# A minibinder for a Roseburia DUF3783 protein

A tyrosine on the target's last helix stood out at this site, offering a ring to lean on and a hydroxyl to hydrogen-bond with. The target was a DUF3783 domain-containing protein from Roseburia, and an 86-residue minibinder met it with a loop and two helices.

Target sequence: MEKLLVFHLDDNNLKKLKQITGALKVRVEEVPSSDYLKPLEMIANKTASPLIQPFSGKVPAESLIVFCDFTEKKMDKLLASLRRDQVVIDYKAVLTPTNRKWNVMRMYLEMQAEKAAYQKNKA

Starting binder: MSLAERLSKRTPSLNGAGQPDPEAQDELFLLMFRLYRAVRAGRLEEFIRRERARLRSERQARDFDYVMENKLEVFILEAEAEKAAA

Every structure and every effect on binding here was a computational call, not a measurement. Each round edited the parent, the best binder so far, and edits carried forward only if the variant improved on it.

## The surface from target Val94 to Thr98

Round 1 combined Glu23Met, Tyr66Arg, Glu78Lys and Glu82Gln. Binder Glu23 had grazed target Arg83, Tyr66 had leaned on target Tyr118 and Asn121, and Glu78 and Glu82 had touched target Pro97, with Glu78 also hydrogen-bonding to target Thr96 and Thr98. Predicted binding deteriorated sharply, and the binder could not be placed reliably. Lysine cannot accept hydrogen bonds as glutamate does, a plausible cause, although no edit was isolated.

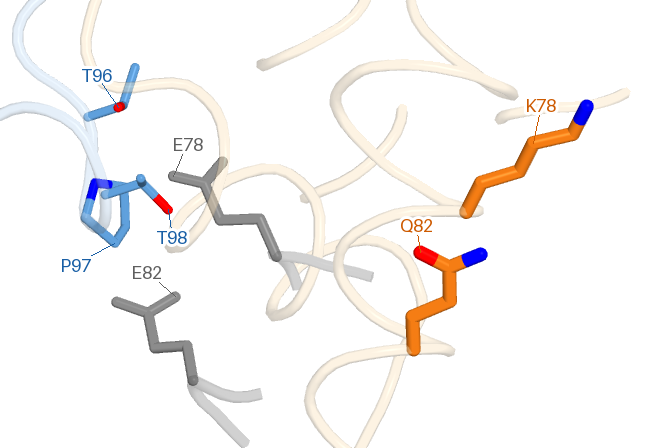
Glu78Lys and Glu82Gln laid onto the parent's pose, with old side chains gray, new ones orange, and target Thr96, Pro97 and Thr98 blue. Dashes in these pictures mark polar contacts in a single prediction; the discussion ignores those that don't recur across predictions.

Round 2 changed the binder by Ala17Ser, Gly18Leu and Phe33His. The alanine had touched target Tyr91 and Lys115, the glycine very little, and the phenylalanine target Thr71, Glu72, Met75 and Val94. Enhanced binding was predicted, and this became the parent. Serine and histidine kept only part of the old packing, but binder Leu18 lay across target Glu114, Lys115 and Tyr118. Covering their nonpolar portions may have helped, though the credit belonged to the set.

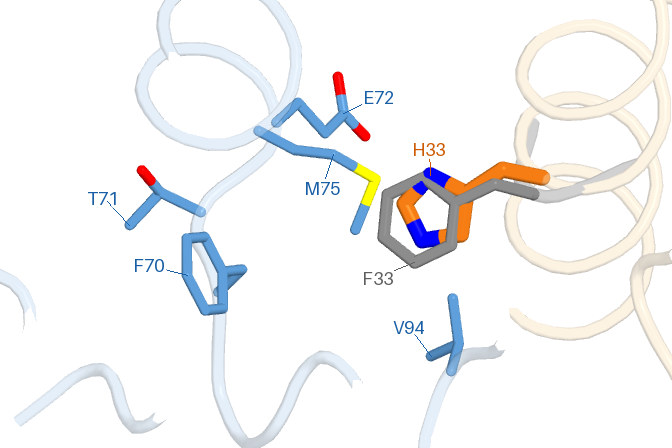
Phe33His beside target Phe70, Thr71, Glu72, Met75 and Val94.

## The face around target Tyr118

Round 3 tried Ser17Lys, Gln19Glu, Gln25Asp and Leu77Glu. The serine had rested on target Tyr91, the glutamines had brushed target Tyr118 and Lys92 respectively, and the leucine had no lasting contact. For computed binding, the set was harmful. Binder Glu19 and Asp25 formed salt bridges to target Lys122 and Lys92, but binder Asn15 lost its hydrogen bond to the target Met111 backbone. Perhaps the ion pairs could not repay a disturbed loop.

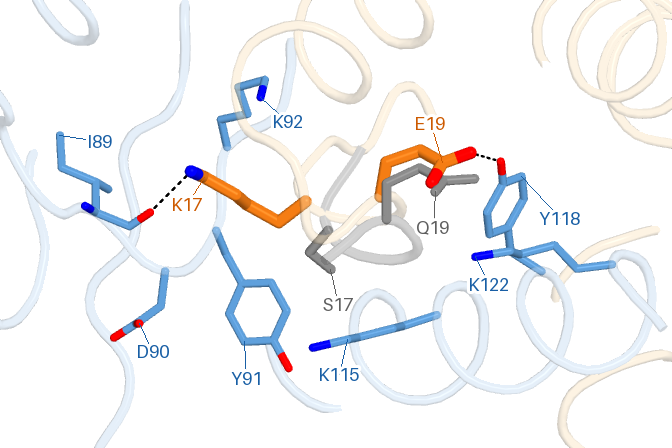
Ser17Lys and Gln19Glu near target Asp90, Tyr91, Tyr118 and Lys122.

Round 4 made Asp63Phe, where the aspartate had only skimmed target Tyr118. Modelled binding fell below the parent's. The new ring hardly reached that tyrosine either, and binder Asp26 lost its salt bridge to target Lys92, although the loop gained hydrogen bonds. The edit probably added hydrophobic surface with little to bury it against.

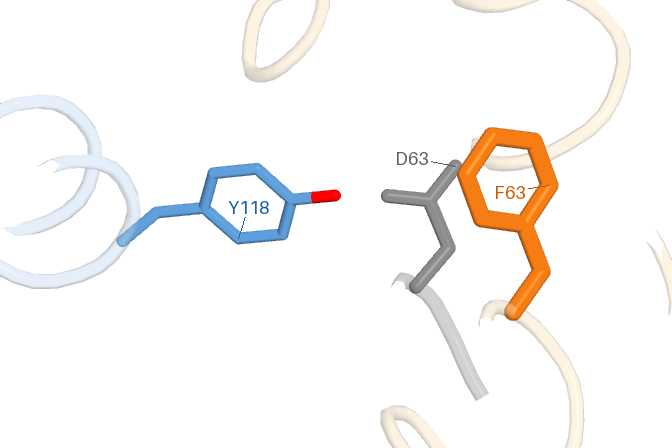
Asp63Phe opposite target Tyr118.

Round 5 introduced Leu14Ile, Ser17Lys, Leu18Gly and Lys71Ile. Binder Leu14 had sat on target Val94, Ser17 on target Tyr91 and Leu18 on the target's last helix, while Lys71 had paired with target Glu114. Severe impairment of predicted binding followed. Binder positions 14 and 17 kept their partners, but glycine gave up the packing and Ile71 the salt bridge, the likeliest sources of the damage.

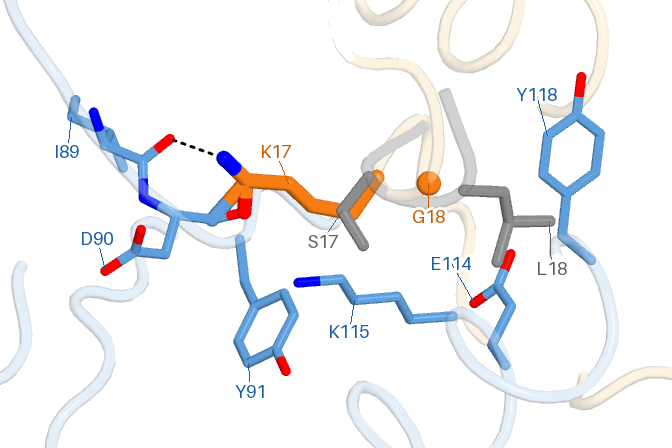
Ser17Lys and Leu18Gly with target Tyr91, Glu114, Lys115 and Tyr118.

Round 6 brought Thr11His, Leu18Ile, Glu23Gln and Tyr66Phe. Binder Thr11 and Leu18 had both touched target Glu114, Tyr66 had hydrogen-bonded to it, and Glu23 had grazed target Arg83. The combination was predicted to be very harmful. Binder Ile18 kept leucine's neighbors and His11 bonded to target Glu110, but Phe66 had no hydroxyl to offer. That loss or isoleucine's different branching could have mattered.

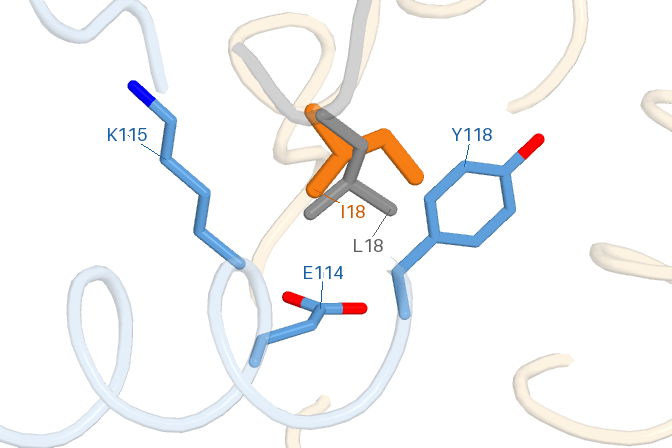
Leu18Ile against target Glu114, Lys115 and Tyr118.

Round 7 made Leu18Tyr alone, replacing the leucine spread over target Glu114, Lys115 and Tyr118. Computed binding deteriorated greatly. Tyrosine kept those partners and even hydrogen-bonded to the glutamate, so the contacts did not explain the result. Possibly this patch suited leucine's shape better than a long, rigid ring.

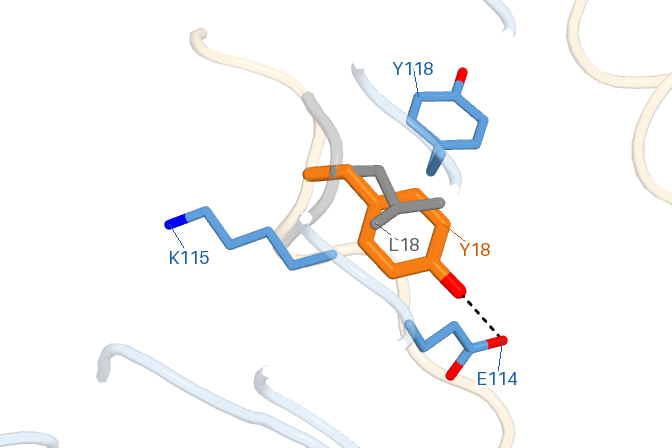
Leu18Tyr over target Glu114, Lys115 and Tyr118.

Round 8 altered the loop with Ser13Leu, Asn15Ser and Leu18Asp. The serine had made only glancing contacts, the asparagine had hydrogen-bonded to target Glu114 and the target Met111 backbone, and the leucine had covered its usual patch. The prediction was impaired binding. The pose shifted, binder Ser15 made neither bond, and Asp18 packed only against target Lys115. The shorter side chains probably loosened the loop's hold on that helix.

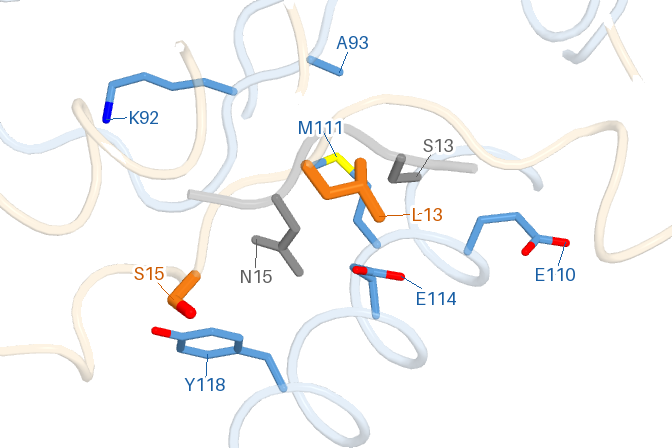
Ser13Leu and Asn15Ser near target Lys92, Ala93, Met111 and Glu114, with the parent laid onto the new pose.

## The hydrophobic center and its rim

Round 9 combined Leu14Glu, Leu18Tyr, His33Phe and Arg40Leu. Binder Leu14 had touched target Val94, Leu18 the target's last helix, His33 target Met75 and Val94, and Arg40 target Pro97. For modelled binding, this was very damaging. The binder moved, and its Glu14 and Leu40 found no stable partners, although Phe33 regained its original ones. A charge facing a valine seemed a poor match, but Leu18Tyr had already been costly alone.

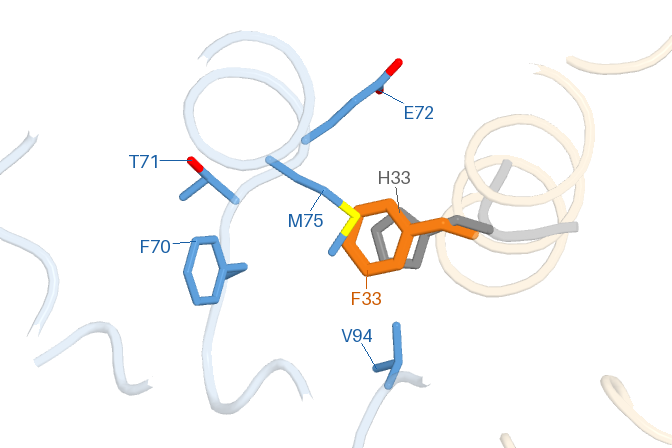
His33Phe among target Phe70, Thr71, Glu72, Met75 and Val94.

Round 10 was Arg40Lys, at the arginine resting on target Pro97. Predicted binding dropped far below the parent's. Lysine preserved the charge but, like leucine, held no steady contact, suggesting that arginine's reach and flat guanidinium group were what counted.

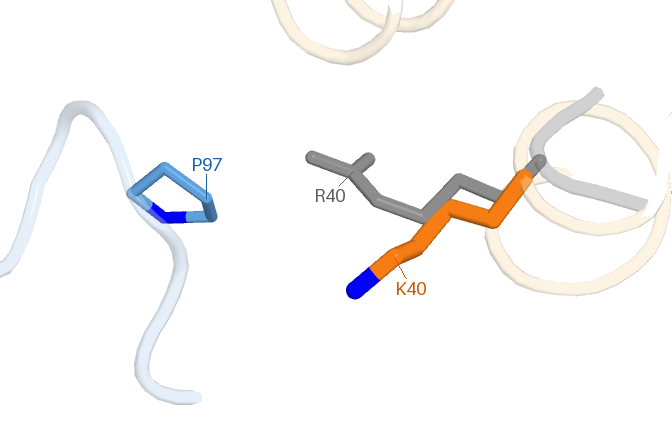
Arg40Lys next to target Pro97.

Round 11 changed the binder by Phe29Trp, where the ring had nestled among target Phe67, Met75, Leu79, Lys92, Ala93 and Val94. A large loss of computed binding followed. Tryptophan hydrogen-bonded to the target Lys92 backbone and kept the packing except at target Ala93. The indole was probably too bulky to sit as well in this pocket.

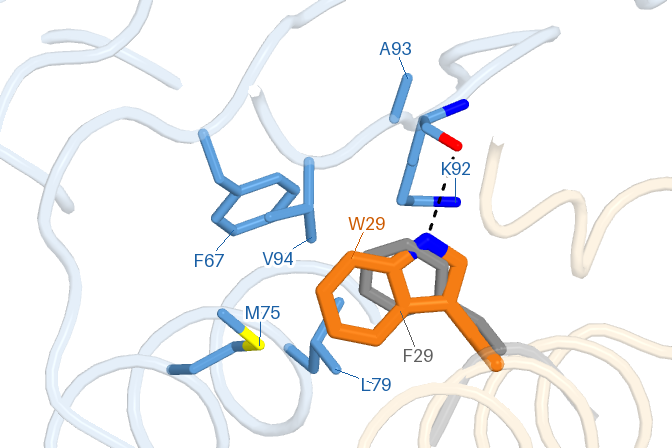
Phe29Trp within target Phe67, Met75, Leu79, Lys92, Ala93 and Val94.

Round 12 tried Asp63Pro, again at the aspartate just within reach of target Tyr118. For expected binding, it was very harmful. Proline had no lasting contact and no other contacts changed, leaving the size of the loss unexplained. Lacking a backbone NH, it may have destabilized the binder's fourth helix.

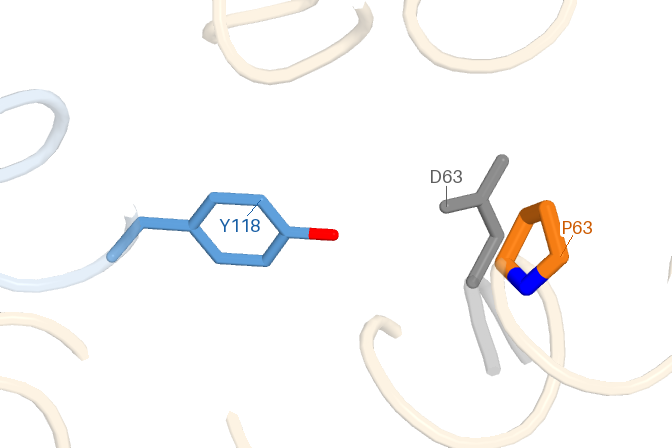
Asp63Pro near target Tyr118.

Round 13 made Asn15Leu, Pro22Asp, Asp26Val and Phe29Ile. The asparagine had bonded to target Met111 and Glu114, the proline had brushed target Arg83, the aspartate had paired with target Arg83 and Lys92, and the phenylalanine had filled the central pocket. Predicted binding deteriorated steeply, and no trustworthy pose emerged. Removing polar anchors and the pocket's ring together was presumably too much, though their shares could not be separated.

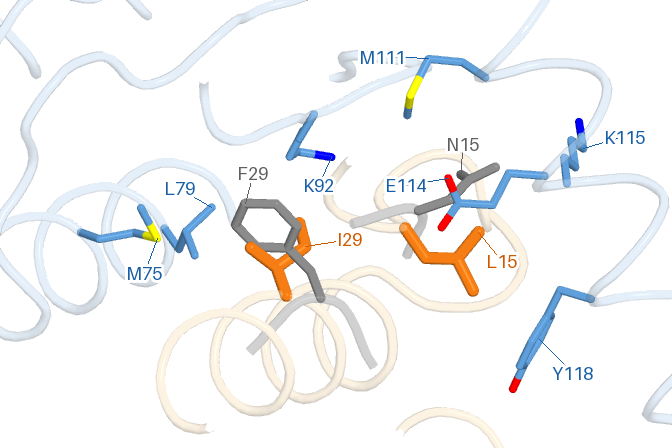
Phe29Ile and Asn15Leu with target Met75, Leu79, Lys92, Met111 and Glu114.

## The target's strand edge and adjoining loop

Round 14 changed the binder by Leu14Ile alone, at the leucine lying on target Val94. Modelled binding was enhanced, and this became the parent. Isoleucine touched the same valine, so the contacts offered no clear reason; its beta branching may have favored an extended backbone beside the target strand. The loss in round 5 therefore probably came from the accompanying edits.

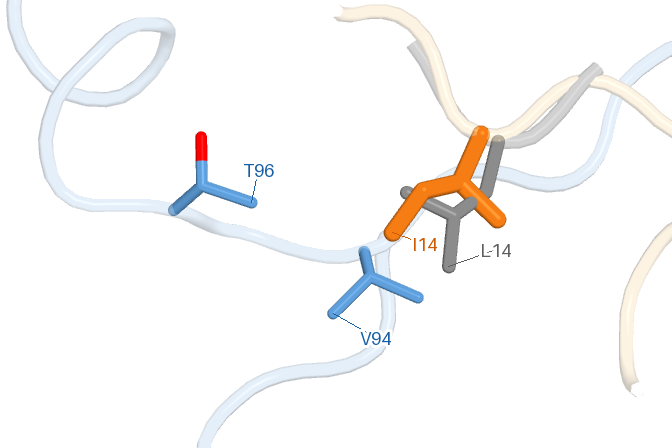
Leu14Ile beside target Val94 and Thr96.

Round 15 combined Thr11Ser, Ser13Val, Gln19Gly and His33Phe. The threonine and glutamine had hydrogen-bonded to target Glu110 and Tyr118 respectively, the serine had scarcely engaged, and the histidine had touched target Met75 and Val94. For predicted binding, the set was beneficial, and it carried forward. Binder Val13 settled against target Trp102, Met107 and Met111, Phe33 added target Glu72, and Gly16 gained a backbone hydrogen bond to target Lys92. Covering that hydrophobic patch plausibly outweighed the polar contacts lost, but no edit was tested alone.

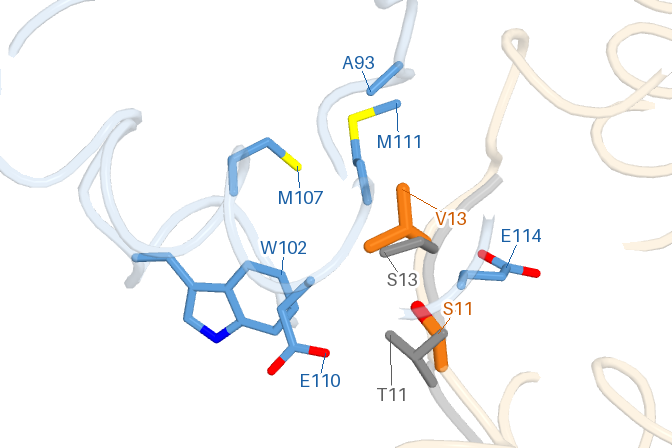
Ser13Val and Thr11Ser near target Trp102, Met107, Glu110, Met111 and Glu114.

Round 16 made Glu78Gln, where the glutamate had hydrogen-bonded to target Thr96 and Thr98 and leaned on target Pro97. Computed binding held about steady, and the parent stayed. Glutamine engaged only target Thr98, suggesting that a neutral hydrogen-bonding group could suffice here.

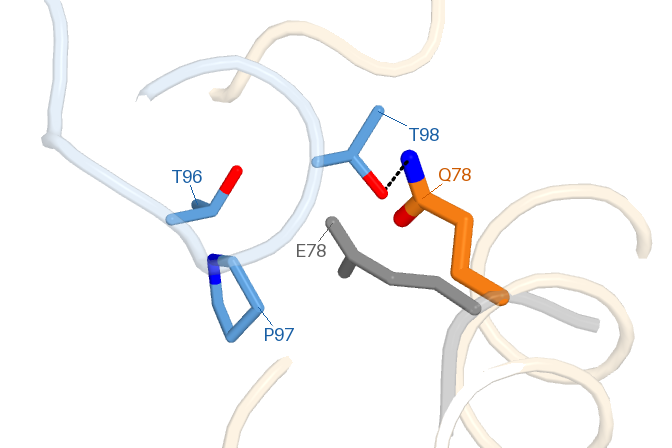
Glu78Gln facing target Thr96, Pro97 and Thr98.

## The whole interface

The best design came from round 15 and was predicted to bind far better than the start. It carried Thr11Ser, Ser13Val, Leu14Ile, Ala17Ser, Gly18Leu and Gln19Gly, with its original Phe33 restored.

Final binder: MSLAERLSKRSPVINGSLGPDPEAQDELFLLMFRLYRAVRAGRLEEFIRRERARLRSERQARDFDYVMENKLEVFILEAEAEKAAA

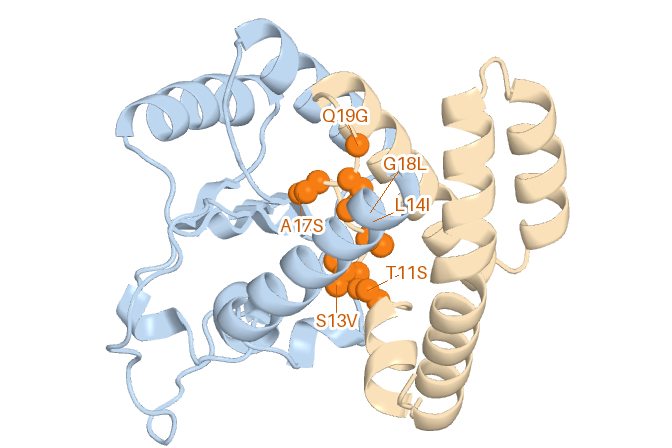
The final complex, with the target pale blue, the binder pale orange, and side chains differing from the start as orange spheres.

The predictions favored a binder loop that paired its backbone with target Lys92 and Val94 and presented modest aliphatic side chains: Val13 toward target Trp102 and the nearby methionines, Ile14 on target Val94, and Leu18 across target Glu114, Lys115 and Tyr118. On the binder's second helix they preferred Phe29 in the central pocket and Arg40 at the rim, while both phenylalanine and histidine at position 33 appeared in improved designs.

They also favored keeping binder Asn15, Tyr66 and Lys71 around target Glu114, and binder Asp26 against target Arg83, though that evidence came from combined edits. Binder position 63 did best as aspartate, and position 78 accepted glutamate or glutamine. The changes to avoid, by these predictions, were larger rings at binder positions 18 and 29, lysine at 40, phenylalanine or proline at 63 and, less certainly, an acid at 14 or 18 or a lysine at 78.